# Designing a minibinder for a Methyloversatilis PEP-CTERM protein

The target is a PEP-CTERM-sorting domain protein from an unclassified Methyloversatilis.

Target sequence: MTPTIRTLYAFVLPALLAVSFTARADVLASSTFDTDAEGWTFINDARNFGWSGSNGNPGGNIGAVDIGSGETWYYVAPATFLGDKSAAVGGTLSYDLRQERATGQYDDSDVILVGGGLTLVLEFDYNPGTDWTSYSVTLASGAGWRVGDAFGANADANDFATVLGNLTALYIRGEYRNVSAFDNSRLDNVFLTAAPVPEPASAALLLAGLALIGAAARRRS

Starting binder: QDFELRFRFPFGDDKEYEIESSRKNSNEKMDRIAKRLERLVSKAQDVDDEPSIKKLERRLKRMAKKLRGKNIEVEFVRNRDSFEISVRD

Folding the sequences together gives this model.
Amino acid sequence: MTPTIRTLYAFVLPALLAVSFTARADVLASSTFDTDAEGWTFINDARNFGWSGSNGNPGGNIGAVDIGSGETWYYVAPATFLGDKSAAVGGTLSYDLRQERATGQYDDSDVILVGGGLTLVLEFDYNPGTDWTSYSVTLASGAGWRVGDAFGANADANDFATVLGNLTALYIRGEYRNVSAFDNSRLDNVFLTAAPVPEPASAALLLAGLALIGAAARRRS
Amino acid sequence: QDFELRFRFPFGDDKEYEIESSRKNSNEKMDRIAKRLERLVSKAQDVDDEPSIKKLERRLKRMAKKLRGKNIEVEFVRNRDSFEISVRD
Repeated sequence: MTPTIRTLYAFVLPALLAVSFTARADVLASSTFDTDAEGWTFINDARNFGWSGSNGNPGGNIGAVDIGSGETWYYVAPATFLGDKSAAVGGTLSYDLRQERATGQYDDSDVILVGGGLTLVLEFDYNPGTDWTSYSVTLASGAGWRVGDAFGANADANDFATVLGNLTALYIRGEYRNVSAFDNSRLDNVFLTAAPVPEPASAALLLAGLALIGAAARRRS
Repeated sequence: QDFELRFRFPFGDDKEYEIESSRKNSNEKMDRIAKRLERLVSKAQDVDDEPSIKKLERRLKRMAKKLRGKNIEVEFVRNRDSFEISVRD
């Protein structure tokens, strides 16, 4: 009986180890702008802010035109992106941007998160082109987040827990040009995504395999 | 004075910008400020019409105000055909 039980577990254990583990990251908030602006607004010097049903990535998108005050304007996320977003720690923020013209650019803070009395700021190494440019950043230490502003200290794990545990604002940079003419952008496909976790089916298969091994071990004792 | 950075960048015809740096005891924050200013100055050649020059001037003034709020000494001057900015910790 012992050799037969060992032979059964020998086949089962290698089969369970060969099972691909898949991970899923829950979408906590998203805007694809299919039919409207989905409650997005703007701050600072922009005009003609609104939704368009065409020329997105694909379809609907939002955008605005700079007024030229020299203050960078930002897209402002609606309440569906705010509140308790603790599940986004170690997750991802992603979005797509395009500009009508892409010359004469300058650097500024690209993403601003405000929450729990603290501000986190991220700057990407690249600005959007005239074709849709995709952005993605992990909401964790080591991804380039800084505290307060672009000149602040690197953010740590406690800073993310503080901000994302009570998120009160999420801003995405809307302006990239020092040149006054044709200074506009469009935003699409904003996703706030939780950290990946193993899918329940994969976790259940692993746990079932371990339980079978444990049951066989008890029969030997 | 442990850190000083001076920029002079003309706008208009084919003029070259100038950068002068003295960094005895720079730190990561001041290095990041210097890099931001250098990148802004290097893009000044794209700014050749009066509306765009005024927009850049306003942006530089806002940056100077932010830096002064961090107790960084900033001098900003617009001349007839150039900007000058100096930053000291």

All structures and binding outcomes here are computed predictions, not measurements.

## Step 1: K43A and K66N

Do K43A and K66N leave the target more firmly bound in the prediction than the starting design, our first reference, does?

Yes, more firmly, so this variant becomes the reference. In helix 1, Lys43 only grazes the target's Gln105, whereas Ala43 rests against its Gly104. A small side chain may fit this loop more closely. Position 66 has no lasting contact before or after, but neither change is tested alone.

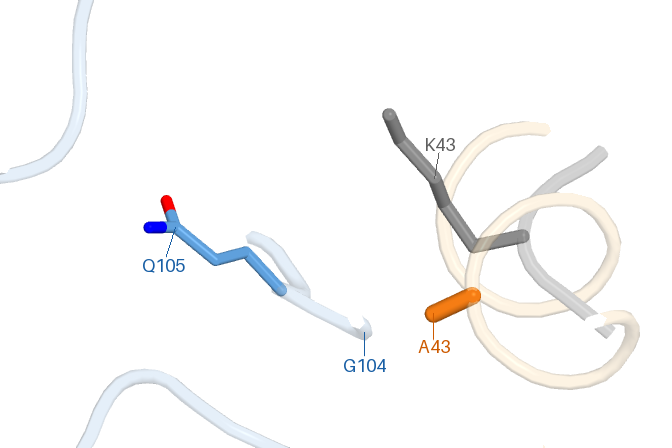
K43A near the target's Gly104 and Gln105, with the old side chain gray, the new one orange and target residues blue. These views use one predicted model apiece and draw its polar contacts as dashes; the description keeps to bonds found in a majority of the models.

## Step 2: R58Q and L67H

True or false: with R58Q and L67H, is the binder predicted to hold the target less well than the reference?

True, less well, and both changes are dropped. In helix 2, Arg58 hydrogen-bonds to the target's Gly68 backbone and lies against Ser69; Gln58 bonds to the Gly70 backbone instead. His67 meets the target's Phe151 more fully than leucine does. Losing a positive charge near an acidic surface may matter, as may the polar histidine.

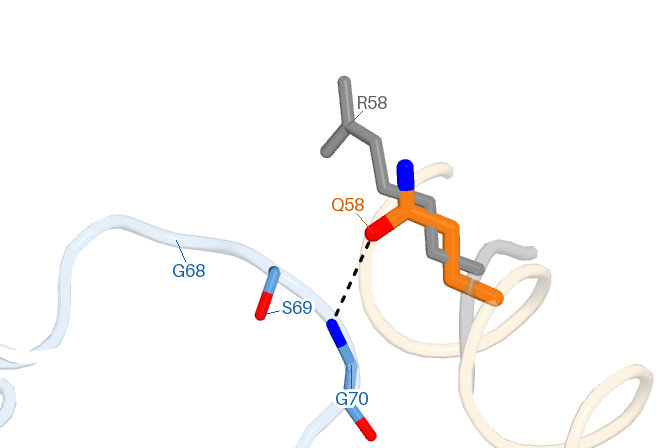
R58Q with the target's Gly68, Ser69 and Gly70.

## Step 3: V47T, L56E and R62F

Do V47T, L56E and R62F raise, lower or preserve predicted binding?

They lower it sharply, and the reference stays. The variant cannot be placed reliably, so its contacts are unknown. In the reference, Val47 and Leu56 lie by the target's Asn178, and Arg62 pairs with its Glu71. Adding a negative charge while removing a positive one plausibly suits these acidic loops poorly.

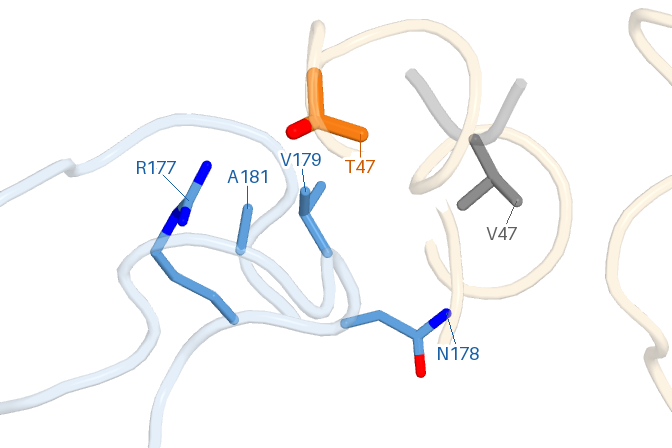
V47T, laid onto the earlier design's pose, with the target's Arg177, Asn178, Val179 and Ala181.

## Step 4: R36Q and K55I

Relative to the reference, would R36Q and K55I be expected to raise or lower binding?

Lower it greatly, with no dependable model of the complex. Neither is kept. Arg36 forms salt bridges with the target's Asp108 and Glu123, and Lys55 with its Asp66, Glu175 and Asp183. Isoleucine cannot balance that cluster of charges, making K55I a strong suspect, though R36Q may contribute.

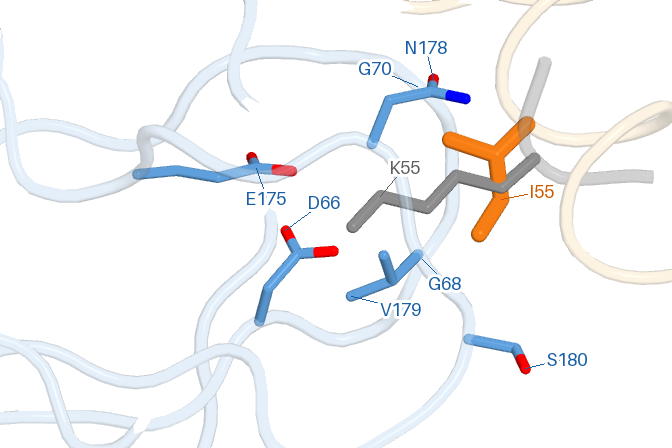
K55I with the target's Asp66, Gly68, Gly70, Glu175 and Asn178 to Ser180.

## Step 5: L40K, P51L and L56G

Is predicted binding preserved with L40K, P51L and L56G?

No, it falls steeply, and the reference stands. Leu40 brushes the target's Tyr106, while Lys40 reaches its Asp107 backbone and Asp108. Position 51 stays marginal at the target's Ser180, and Gly56 largely gives up leucine's packing on Asn178. Glycine may also loosen helix 2. The new salt bridge does not rescue the combination.

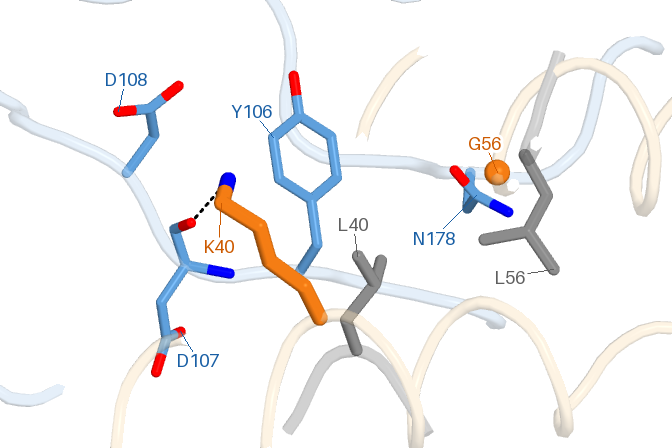
L40K and L56G with the target's Tyr106, Asp107, Asp108 and Asn178.

## Step 6: R32H, R36K and A43Y

Is the variant with R32H, R36K and A43Y predicted to bind worse than the reference?

Yes, worse, so it is set aside. His32 gains a hydrogen bond to the target's Arg146 but loses arginine's contacts with Phe151 and Gly152. Lys36 keeps the target's Glu123 and Phe151 but releases Asp107 and Asp108. Tyr43 leaves the target's Gly104 for Gln105 and Tyr106. Helix 2 also loses contacts, suggesting a shifted fit.

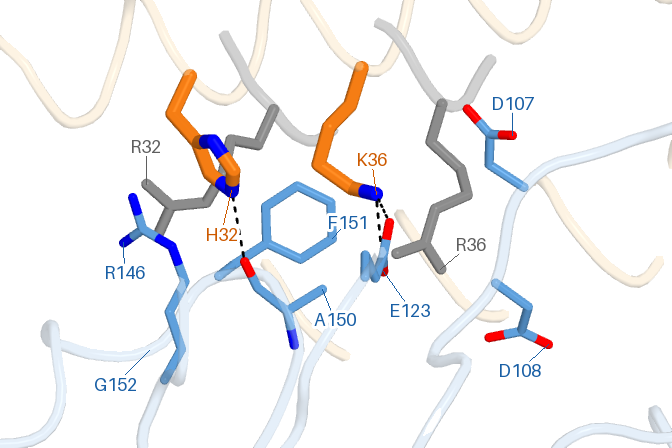
R36K and R32H with the target's Asp107, Asp108, Glu123, Arg146 and Ala150 to Gly152.

## Step 7: R36A, S52T and R62L

Do R36A, S52T and R62L give a firmer predicted hold than the reference?

No, a far weaker one, and none carries forward. Ala36 retains only the target's Phe151, abandoning Asp107, Asp108 and Glu123. Thr52 keeps serine's bond to the target's Ser180 backbone, and Leu62 touches Glu71 without arginine's salt bridge. Leaving the acidic patch opposite position 36 without a polar partner may be costly.

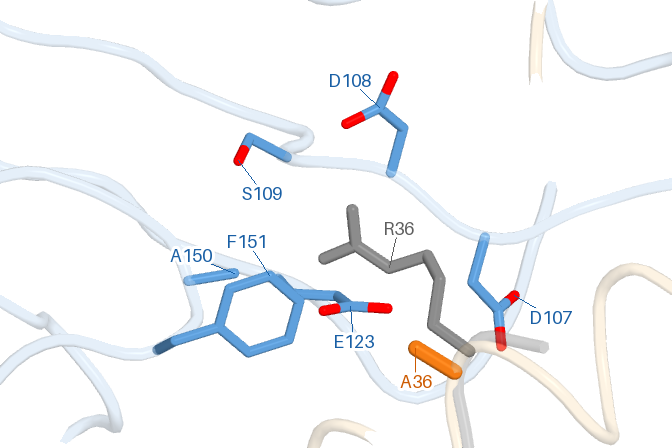
R36A with the target's Asp107 to Ser109, Glu123, Ala150 and Phe151.

## Step 8: R36H, L56A and R62I

True or false: with R36H, L56A and R62I, does the binder fall short of the reference in predicted binding?

False; it does better and becomes the new reference. His36 still lies against the target's Asp107 and Phe151 and hydrogen-bonds to Glu123, which the binder's Arg32 now pairs with. Ala56 trades side-chain packing for a bond from its own backbone to the target's Asn178. Ile62 rests on the target's Gly70 and Glu71.

The binder's Leu40 and Val47 also settle against Asn178 and Val179, respectively. Closer fit may outweigh the salt bridges lost at 36 and 62, though no single change can take the credit.

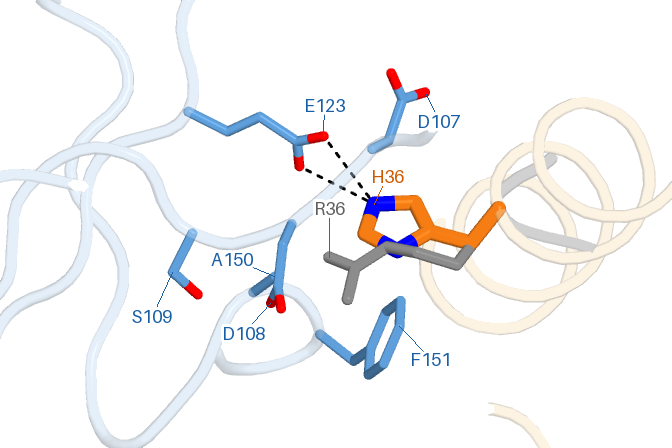
R36H with the target's Asp107 to Ser109, Glu123, Ala150 and Phe151.

## Step 9: K24V and R58K

Do K24V and R58K raise, lower or preserve predicted binding?

They roughly preserve it, so the reference stays. Loop position 24 has no lasting contact with either residue. Lys58 loses the bond to the target's Gly68 backbone but still lies against Ser69. Together with step 2, this suggests that length or positive charge matters more here than that bond.

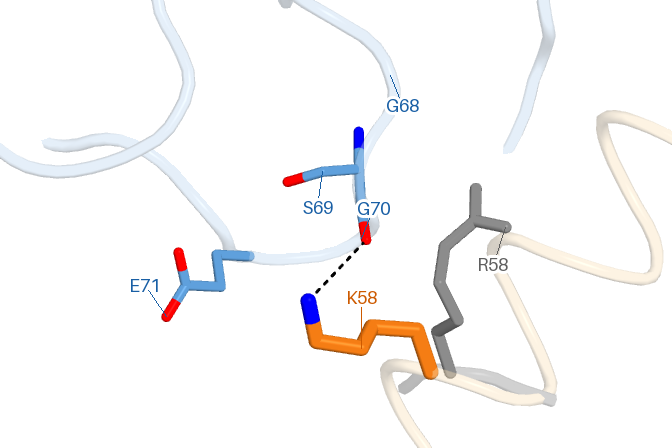
R58K with the target's Gly68 to Glu71.

## Step 10: D46E and P51K

Would D46E and P51K be expected to raise or lower binding relative to the reference?

Neither; it is about the same, and they are not adopted. Glu46 reaches the target's Gly104 backbone, which the shorter aspartate now misses. Lys51 lies against the target's Ser180, which proline only skims. These contacts, probably exposed to water, seem to add little.

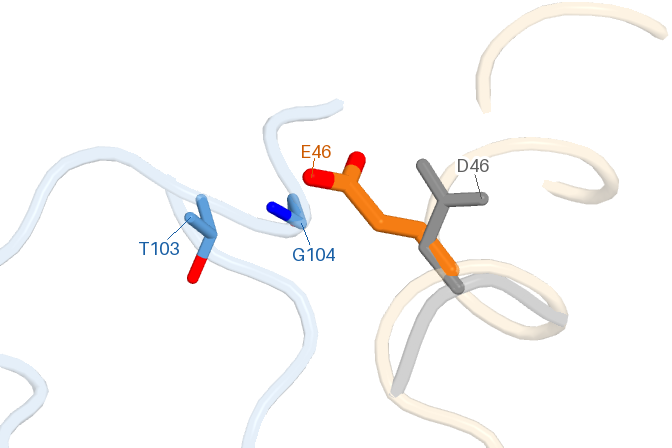
D46E with the target's Thr103 and Gly104.

## Step 11: I33F and R59S

Is predicted binding preserved with I33F and R59S?

No, it is greatly reduced, with no trustworthy placement, and the reference remains. Arg59 pairs with the target's Glu175 and hydrogen-bonds to Tyr106, Asn178 and the backbones of Gly70 and Arg177. Serine is probably too short to span these loops. Replacing Ile33 with phenylalanine could also crowd the target's Phe151.

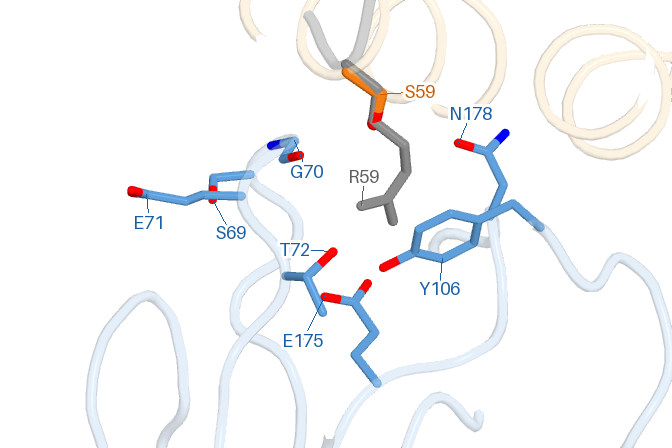
R59S, laid onto the earlier design's pose, with the target's Ser69 to Thr72, Tyr106, Glu175 and Asn178.

## Step 12: A44Y, P51K and N71G

Is the variant with A44Y, P51K and N71G a worse predicted binder than the reference?

Yes, worse, and it is discarded. Tyr44 loses alanine's light touch on the target's Asn178, and the binder's Ser52 and Ala56 lose their backbone bonds to it. Lys51 again meets the target's Ser180, while loop position 71 stays unengaged. Since P51K is tolerated in step 10, the bulky tyrosine or flexible glycine is the likelier cause.

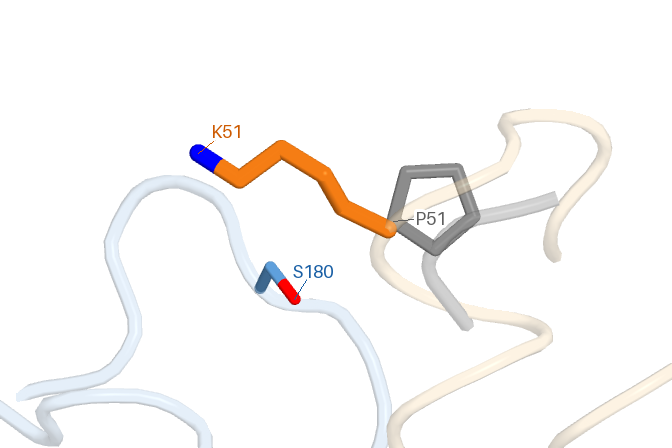
P51K with the target's Ser180.

## Step 13: E28A, K29M and R59Q

Do E28A, K29M and R59Q leave the target more firmly bound than the reference does, as modelled?

No, much less firmly, so none is kept. Ala28 loses the salt bridge to the target's Arg146, while Met29 packs more fully on Phe151 than lysine does. Gln59 keeps bonds to the target's Gly70 and Tyr106 but loses Glu175, Arg177 and Asn178. Like step 11, this points to a need for arginine's reach and charge, although E28A may share the blame.

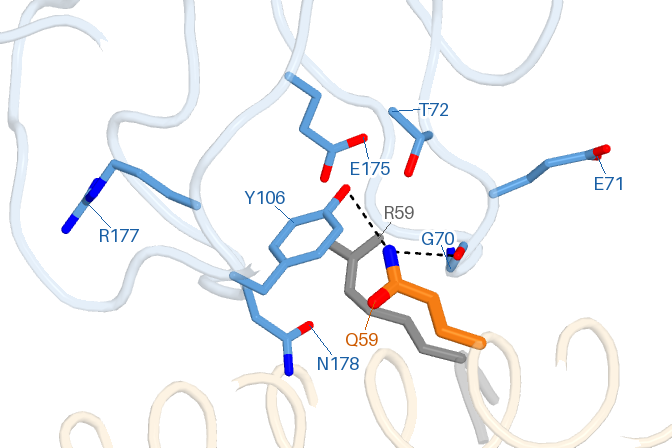
R59Q with the target's Gly70 to Thr72, Tyr106, Glu175, Arg177 and Asn178.

## Step 14: F3Y and D46E

True or false: do F3Y and D46E weaken predicted binding?

False; it is about as good, and the reference is unchanged. Position 3, in the first strand, makes no lasting contact either way. Glu46 again bonds to the target's Gly104 backbone and also touches Thr103, without evident benefit.

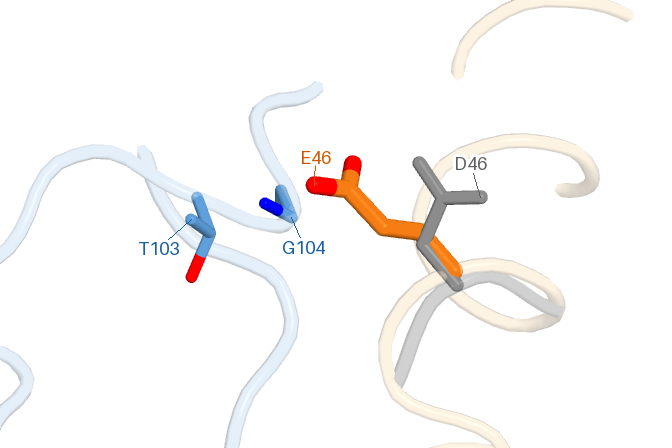
D46E beside the target's Thr103 and Gly104.

## Step 15: N27S, P51K and S82V

Do N27S, P51K and S82V raise, lower or preserve predicted binding?

They essentially preserve it and are not carried forward. Loop position 27 and strand position 82 stay out of steady contact. Lys51 once more rests on the target's Ser180, apparently to little effect.

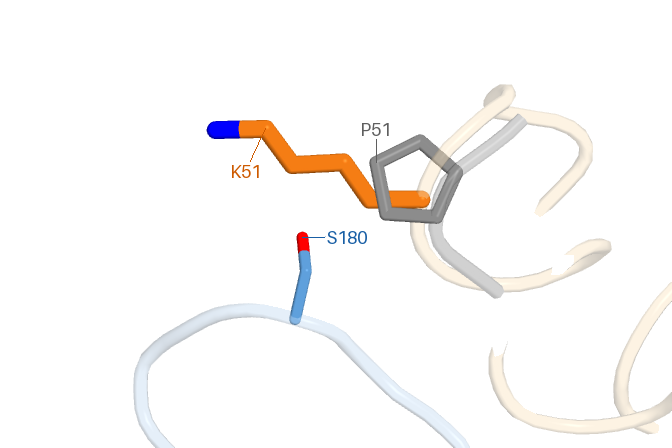
P51K beside the target's Ser180.

## Step 16: E38D, V47D and P51K

Relative to the reference, would E38D, V47D and P51K be expected to raise or lower binding?

Neither; it is comparable, and the reference stays. Position 38 remains unengaged. Asp47 keeps valine's contact with the target's Val179 and adds hydrogen bonds to Ser180, which Lys51 also touches. Those bonds may merely repay the cost of drawing aspartate away from water.

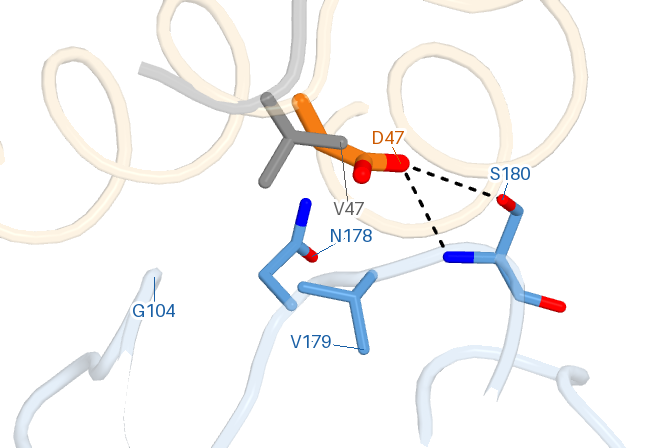
V47D with the target's Gly104 and Asn178 to Ser180.

## What this target wants

The best design comes from step 8 and carries R36H, K43A, L56A, R62I and K66N. It is predicted to bind far better than the start, with a confidently modelled interface.

Final binder: QDFELRFRFPFGDDKEYEIESSRKNSNEKMDRIAKHLERLVSAAQDVDDEPSIKKAERRLKIMAKNLRGKNIEVEFVRNRDSFEISVRD

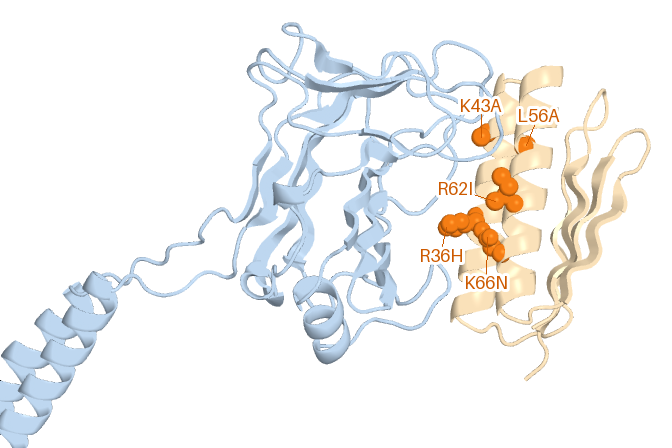
The final complex, with the target pale blue, the binder pale orange and side chains that differ from the start as orange spheres.

The predictions favor long, positive side chains on helix 2: Lys55 for the target's Asp66, Glu175 and Asp183, and Arg59 for its Glu175 and surrounding loops. Position 58 accepts arginine or lysine.

They also favor covering the target's Phe151 with the binder's Arg32, Ile33, His36, Met63 and Leu67. Histidine at 36 combines packing with a hydrogen bond to the target's Glu123. Nearby, the binder's Glu28, Arg39 and Lys70 pair with the target's Arg146, Asp107 and Asp149, respectively. Alanine at 43 and 56 and isoleucine at 62 appear to suit the close approach to the target's loops.

Since every change is tested in combination, the cautions are inferences. The predictions argue against neutral residues at 55 or 59, glycine or glutamate at 56, tyrosine at 43 or 44, and alanine at 36. Extra contacts from 46, 47 and 51 bring no clear predicted gain.